Q: A methionine flanked by leucines lies in the middle of a helical site on the target, a DUF294 domain-containing protein. The binder is a 63-residue minibinder.

The target sequence is: MAWSATTITSVNLINDVIPKLKTVEFILQGKLQQAIDHGPSAENRTKYQLLQQEFELELLMIQMNLEHLLHRYTQDLQPTAGRLDNKVLDLDDNERVAITAVYQLYERVCAITTKL

The starting design is: VLRRFIERFIRILRKLIRNGSGGDDELKAILSEIENLSPEEAARFLTSPALFRRIRRIMDRRR

Structure prediction before any mutation:
Amino acid sequence: MAWSATTITSVNLINDVIPKLKTVEFILQGKLQQAIDHGPSAENRTKYQLLQQEFELELLMIQMNLEHLLHRYTQDLQPTAGRLDNKVLDLDDNERVAITAVYQLYERVCAITTKL
Amino acid sequence: VLRRFIERFIRILRKLIRNGSGGDDELKAILSEIENLSPEEAARFLTSPALFRRIRRIMDRRR
């Protein structure tokens, strides 16, 4: 079964998707920002600045969808007896696209860090 | 929170347009669509799969 048809659960969201987003933010503000601030040529610094802006745009769209999703499913994400139940989330199309975009953005950002 | 995300999105979009790279007309169209929306309408627009795919296509073309 292809991952694009994959069921998304509360544990997947909290323990996989959200940490990947935090890693993207960390890389954008860390290594990529350092390449913008201290890169060897103005041409490279401008290229990385533009790339950071593009990644930030995609990240904001994802964050708006995830914030909407978290708000919509607040009860499904509440721990029971001190732990998070692994509930299947009934996502709409834009929420599914946003989660797929997290995995794709994470891979693209990680690939860039190998070249910095 | 929502208004802050919308404002950041618009600010980044304007920076991309100002840099004069490929896709300026498509980015200007998106900006125009947002500017006359209420915050709730803008949130629905910005979370739509169609807009997300438009943005990805534009960014892929700019290479």
């Amino acid at each position: 079964m292809a991952w694009s048809a994959t069921t998304i659960t509360s544990v997947n969201l909290i323990n996989d998707v959200i940490p990947k987003l935090k890693t993207v933010e960390f890389i954008l503000q860390g290594k990529l920002q350092q390449a913008i601030d201290h890169g060897p040529s103005a041409e490279n610094r401008t290229k990385y600045q533009l790339l950071q802006q593009e990644f930030e745009l995609e990240l904001l769209m994802i964050q708006m969808n995830l914030e909407h999703l978290l708000h919509r499913y607040t009860q499904d994400l509440q721990p029971t007896a001190g732990r998070l139940d692994n509930k299947v989330l009934d996502l709409d199309d834009n929420e599914r696209v946003a989660i797929t975009a997290v995995y794709q953005l994470y891979e693209r950002v990680c690939a860039i860090t190998t070249k910095l | 929170v929502l208004r802050r995300f919308i404002e950041r999105f618009i600010r980044i979009l304007r920076k991309l347009i100002r840099n004069g790279s490929g896709g300026d007309d498509e980015l200007k169209a998106i900006l125009s669509e947002i500017e006359n929306l209420s915050p709730e309408e803008a949130a629905r627009f910005l979370t739509s799969p169609a807009l997300f795919r438009r943005i990805r296509r534009i960014m892929d073309r700019r290479r």

How do the two fit together?

A: Every structure and every verdict on binding here comes from computation, not experiment. That methionine, target M61, forms a hydrophobic patch with L57, L60 and M64. The binder covers it with F5, F9 and I12 from helix 1, L46 and T47 from helix 3, and L51, F52 and I55 from helix 4. Nearby, binder R56 and R62 form salt bridges with target E58 and E54, respectively.

Q: How does the binder fare with F5Y+L16F+F52E+I55S?

A: This candidate is strongly disfavored by the calculation. No reliable bound arrangement emerges, so there are no new contacts to inspect. Binder F52 and I55 both lie against target M61 in the starting design, and replacing them with a charged and a small polar side chain plausibly uncovers the patch. With four edits together, none can be singled out.

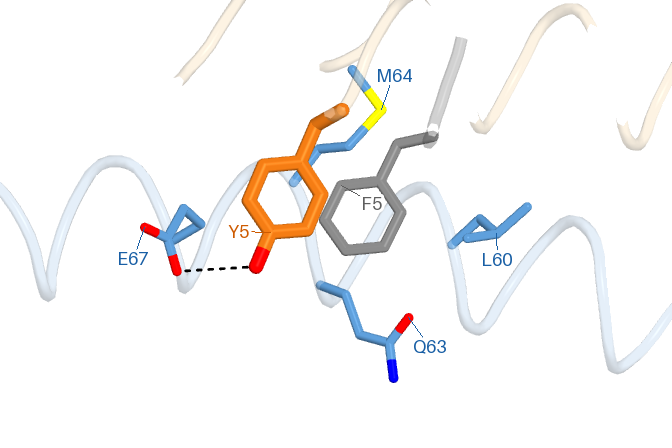
Binder edit F5Y, with the old side chain in gray, the new one in orange, and target L60, Q63, M64 and E67 in blue. These views use one predicted model apiece and draw its polar contacts as dashes; the discussion ignores those that don't recur across predictions.

Q: What about A43L+T47A, in helix 3?

A: Predicted binding is reduced. Leucine at binder position 43 only grazes target M64, as alanine does. Binder A47 keeps the backbone hydrogen bond to target N94 but loses threonine's packing against M64 and N65. That loss may outweigh a new contact between binder L16 and target E54.

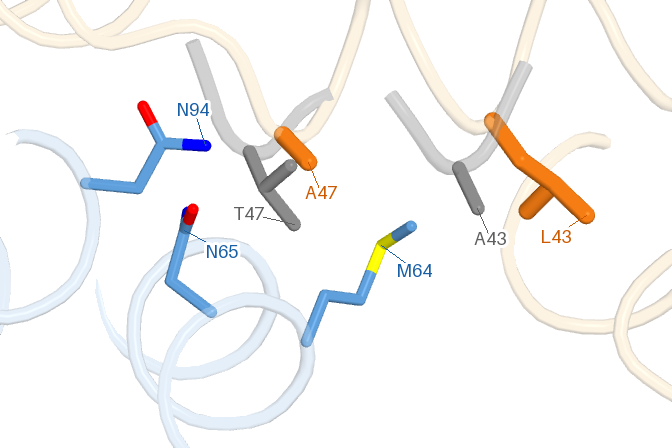
Binder edits T47A+A43L beside target M64, N65 and N94.

Q: And F9M+L16V, in helix 1?

A: The modelled interface deteriorates. Binder M9 still meets target L57, L60 and M61, and V16 still meets target Q53, while other contacts shift in both directions. The contacts give no clear explanation, though a flexible methionine may fill the patch less well than an aromatic ring.

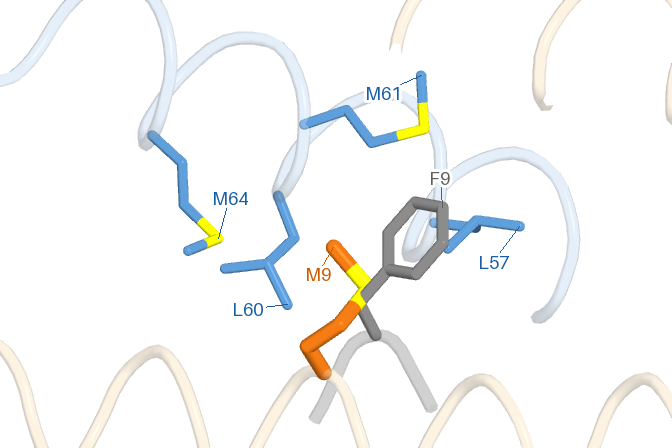
Binder edit F9M with target L57, L60, M61 and M64.

Q: What does R62L do alone?

A: It is predicted to impair binding. Leucine at this helix 4 position still touches target E54 but cannot make arginine's salt bridge, and binder R56 also loses its packing on target E58. This acidic edge appears to prefer a positive partner.

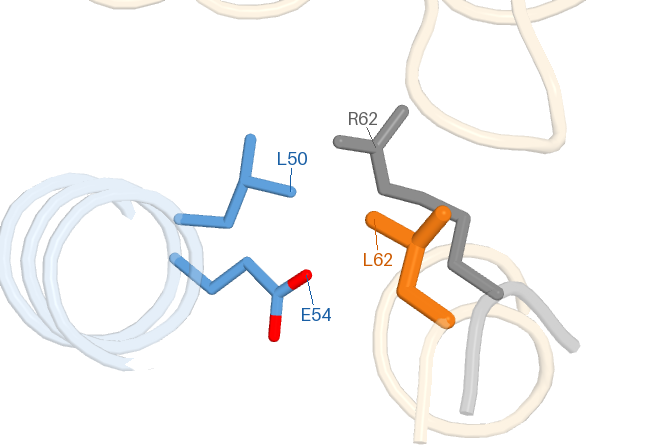
Binder edit R62L near target L50 and E54.

Q: How does I12H+K15L compare?

A: The calculation disfavors it. Binder I12 rests on target Q53, E56 and L57, whereas histidine meets E56 and L60. Binder L15 keeps little of lysine's contact with target Q53. A polar ring may be poorly suited to the space beside target L57, although either edit could be responsible.

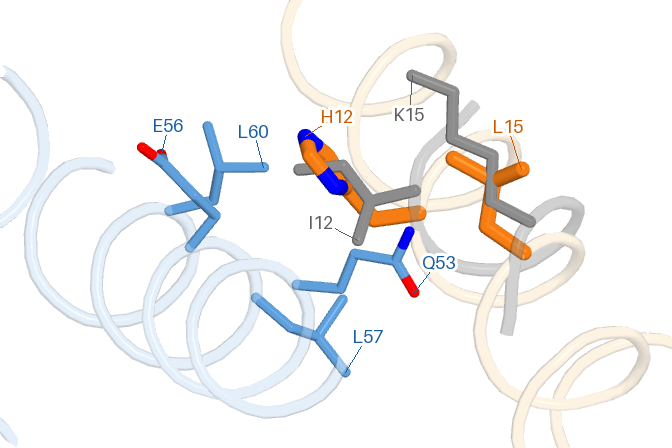
Binder edits I12H+K15L with target Q53, E56, L57 and L60.

Q: What happens with L46I+R63A?

A: Predicted binding is improved, and this candidate replaces the start as the best design so far. Binder I46 reaches target M61 as well as M64, and binder L13 gains contact with target L57. Position 63, at the binder's tail, has no stable contact before or after. A better fit of branched isoleucine against the methionines is plausible, but that edit is not isolated.

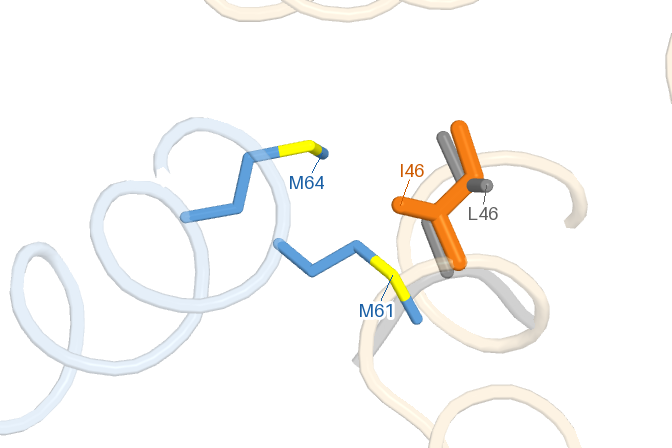
Binder edit L46I beside target M61 and M64.

Q: Building on that, what about V1H+I12Y?

A: Predicted binding is greatly reduced, and the binder can no longer be placed with confidence. Before the edits, binder V1 only brushes target E67, while I12 sits against target E56, L57 and L60. Crowding by the bulky tyrosine seems the likelier cause, though there are no new contacts to confirm it.

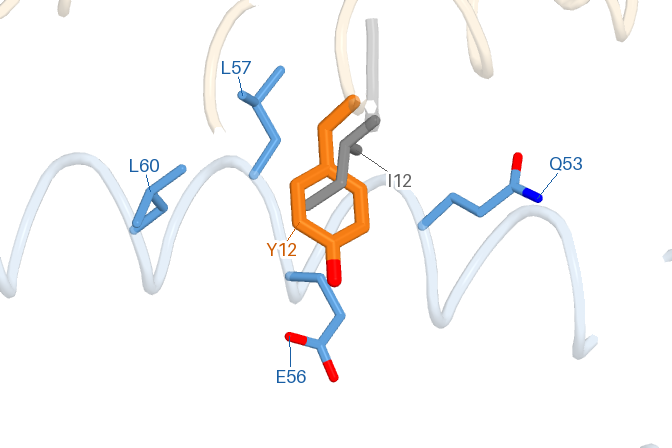
Binder edit I12Y with target Q53, E56, L57 and L60.

Q: What does M59F do in helix 4?

A: The modelled interface improves, and the edit is carried forward. Methionine touches only target E54, whereas phenylalanine spans E54, L57 and E58. The ring probably extends the hydrophobic cover over that leucine and the carbon stretches of both glutamates. Even charged residues offer some nonpolar surface.

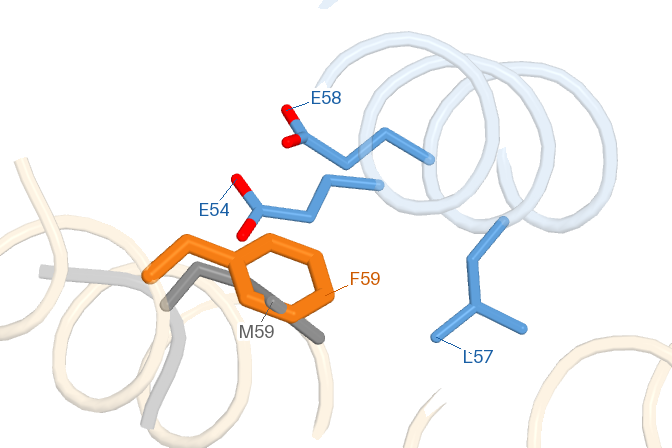
Binder edit M59F with target E54, L57 and E58.

Q: And L2K+L51F?

A: Predicted binding is essentially unchanged, so neither edit is kept. Binder position 2 gives up a marginal contact with target M64, and F51 lies on target M61 just as leucine does. The larger ring finds no additional partner, and contacts gained elsewhere bring no clear benefit.

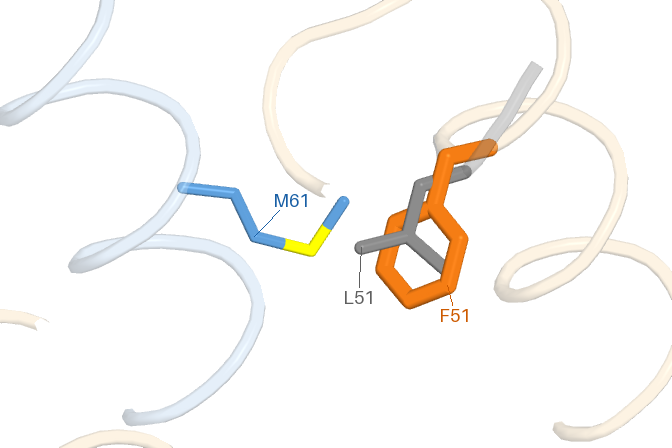
Binder edit L51F beside target M61.

Q: How does L13V+N19S+I46L+F59K fare?

A: The modelled interface deteriorates sharply. Binder K59 gains a salt bridge to target E58, but loses the ring's contacts with E54 and L57 and brings a positive charge near target R108. Binder V13 settles onto target L57, S19 stays peripheral, and L46 still meets target M64. The lysine is a reasonable suspect among the four, and a new salt bridge evidently guarantees nothing.

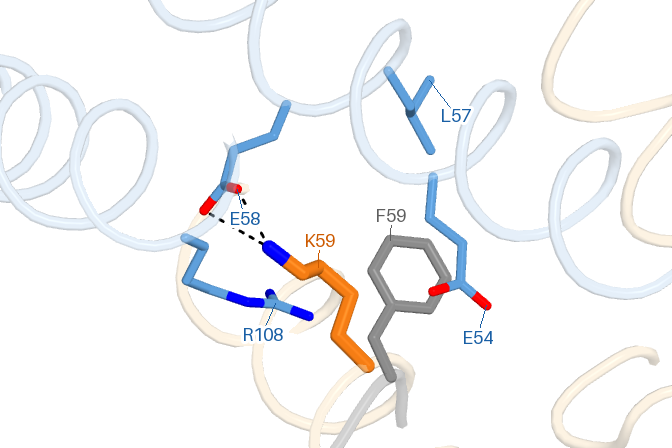
Binder edit F59K with target E54, L57, E58 and R108.

Q: What about T47S+P49A, where helix 3 leads into helix 4?

A: This candidate is favored by the calculation and becomes the best design so far. Binder S47 retains a backbone hydrogen bond to target N65, but loses the one to N94 and the packing on M64 and N65. Binder A49 stays against target V97 and gains a backbone hydrogen bond to N94. Unlike proline, alanine has a backbone NH to donate, which may explain the gain, though the edits come as a pair.

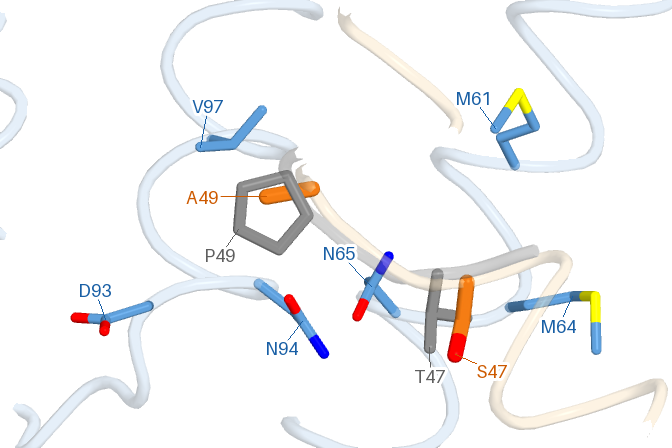
Binder edits T47S+P49A with target M61, M64, N65, D93, N94 and V97.

Q: What follows from F5S+I12L+S47T+F52Q?

A: These edits are predicted to improve binding, and all four are kept. Binder Q52 maintains contact with target M61 and V97, trades E58 and A101 for A98, and hydrogen-bonds to the backbone of N94 and A98. Binder T47 restores packing on target M64 and N65, while L12 keeps target E56 and L57 but leaves Q53. Binder S5 retains only target M64 from phenylalanine's broad footprint. The new hydrogen bonds and restored packing may outweigh those losses, but the credit cannot be divided.

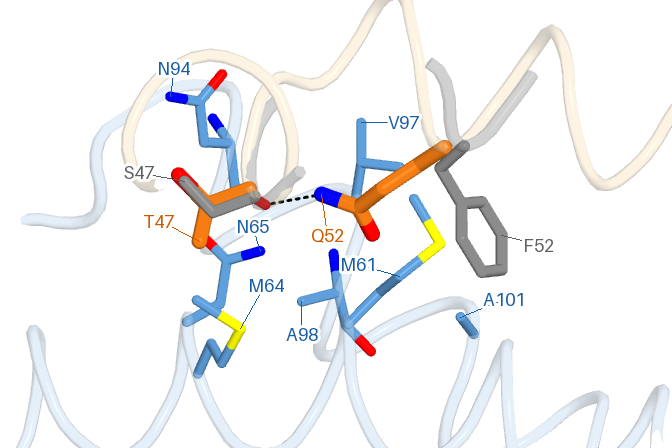
Binder edits F52Q+S47T with target M61, M64, N65, N94, V97, A98 and A101.

Q: And T47Y+Q52F?

A: Predicted binding is reduced. Binder Y47 has the same partners as threonine. Binder F52 regains target E58 and A101 but cannot hydrogen-bond to the backbone of N94 and A98. This suggests that glutamine's polar tip matters, although tyrosine's bulk could also carry a cost.

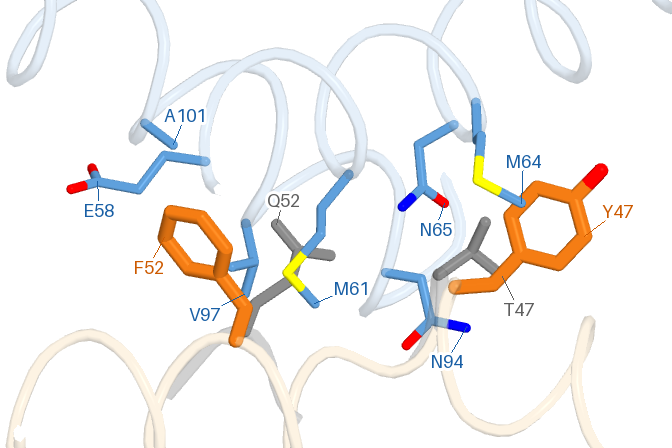
Binder edits Q52F+T47Y with target E58, M61, M64, N65, N94, V97 and A101.

Q: How does A49F+Q52F+R56M+F59K compare?

A: The calculation strongly disfavors it. Binder F49 keeps its backbone bond to target N94 but loses D93, and F52 again lacks glutamine's hydrogen bonds. Binder M56 gives up the salt bridge to target E58. Binder K59 takes over that bridge, but leaves target L57 and sits near the like charge of R108. Several losses probably add up.

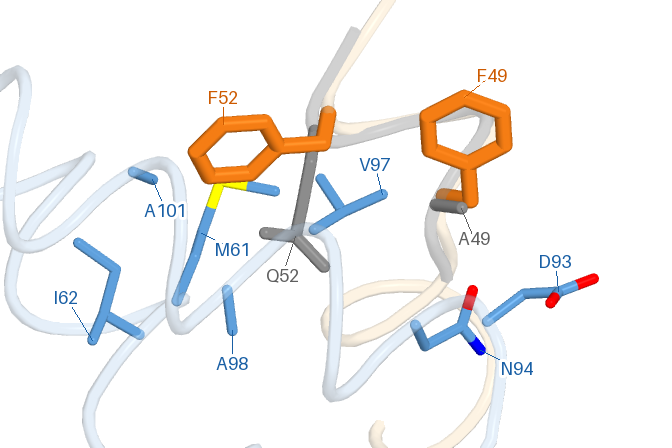
Binder edits Q52F+A49F with target M61, I62, D93, N94, V97, A98 and A101.

Q: What does G20F do, in the loop after helix 1?

A: Predicted binding stays about the same, and glycine remains. The ring reaches target L50 and E54, where glycine merely skims L50. The contacts do not reveal why this extra packing brings no gain.

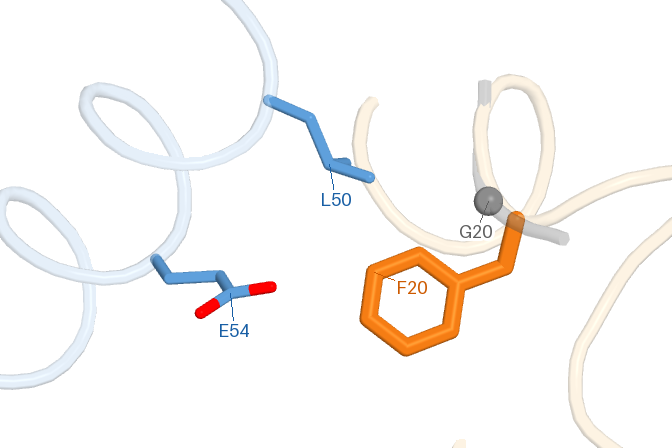
Binder edit G20F near target L50 and E54.

Q: What about R8Q+F9I+S48Y+R56D?

A: This candidate is predicted to impair binding severely. Binder Q8 largely withdraws from target L60, I9 exchanges target M61 for M64, and Y48 makes only glancing contacts. Binder D56 replaces the salt bridge to target E58 with a like charge, and binder Q52 loses its hydrogen bonds to the target backbone. Repulsion and poorer cover of the central methionine may both contribute.

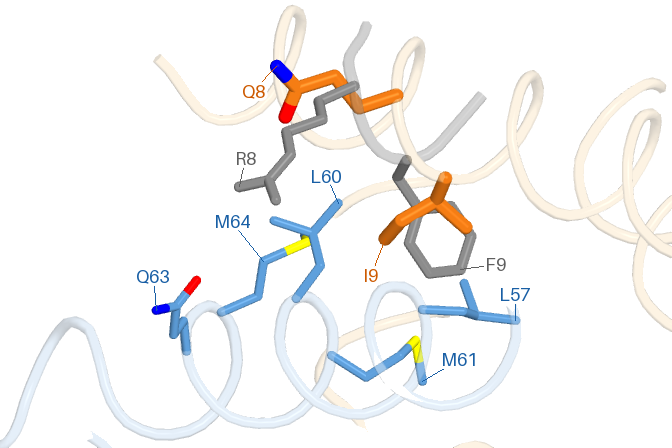
Binder edits F9I+R8Q with target L57, L60, M61, Q63 and M64.

Q: And F9L+R62V?

A: The modelled interface deteriorates. Binder L9 holds on to target L57 and L60 but no longer reaches M61, and binder V62 cannot form the salt bridge to target E54. Either loss could matter, and both agree with the earlier candidates that change these positions.

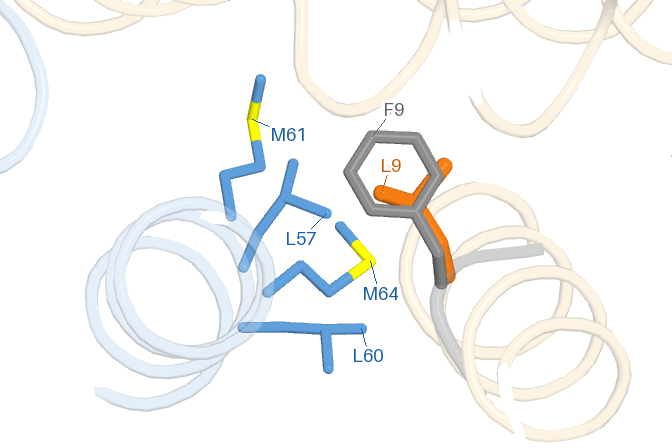
Binder edit F9L with target L57, L60, M61 and M64.

Q: What does R56E do alone?

A: It is disfavored by the calculation. Arginine pairs with target E58 despite lying close to the positive R108. Glutamate removes that like-charge pairing, but forfeits the salt bridge and only brushes target A101 and Q104. Binder Q52 also loses its backbone hydrogen bonds to the target, as in the candidate carrying R56D, so the arginine may help hold helix 4 in position.

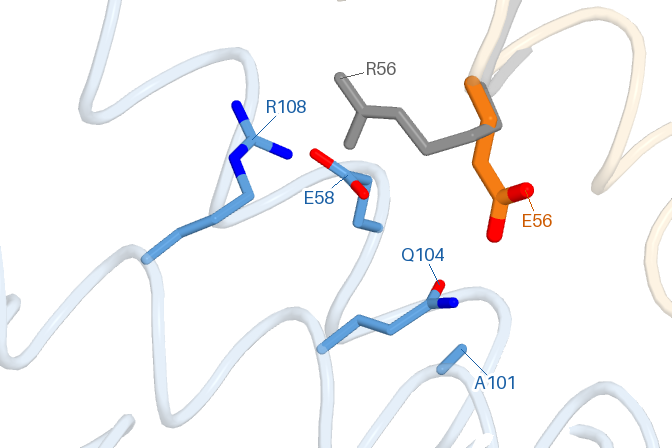
Binder edit R56E with target E58, A101, Q104 and R108.

Q: Which design comes out best overall?

A: The one carrying F5S+I12L+L46I+P49A+F52Q+M59F+R63A, with threonine restored at position 47. Its predicted binding is greatly improved over the start, and its interface is modelled with confidence.

Its sequence is: VLRRSIERFIRLLRKLIRNGSGGDDELKAILSEIENLSPEEAARFITSAALQRRIRRIFDRRA

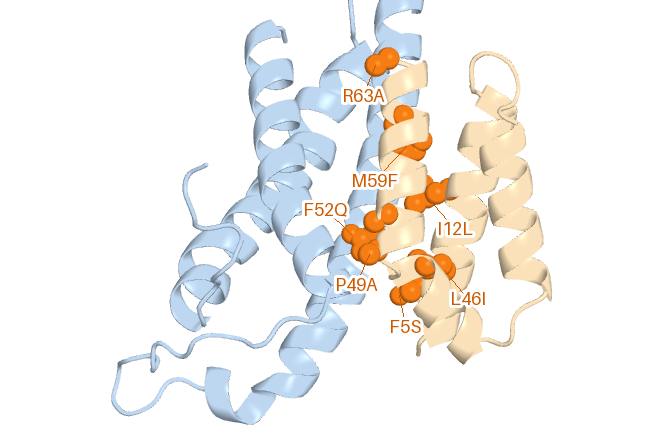
The whole final complex, with the target in pale blue, the binder in pale orange, and side chains that differ from the start as orange spheres.

Q: What does this target want from a binder?

A: The predictions favor hydrophobic cover over target L57, L60, M61 and M64, supplied by binder F9, L12, L13, L16, I46, L51 and I55. Phenylalanine at binder position 59 extends that cover, and is the one gain traced to a single edit.

Around the patch, they favor matched polar partners. Binder T47 and A49 make backbone hydrogen bonds to target N65 and N94, and binder Q52 bonds to the backbone of target N94 and A98, though the support for these comes from combined edits. Single edits support keeping arginine at binder positions 56 and 62, opposite target E58 and E54. In the final model, binder R53 also pairs with target D93.

The predictions argue against an acid at binder position 56 or a nonpolar residue at 62. Less directly, they disfavor lysine at 59, histidine or tyrosine at 12, and loss of the ring at 9. Extra bulk at 20 or 51 shows no predicted benefit, so size and added contact alone are poor guides to what this surface favors.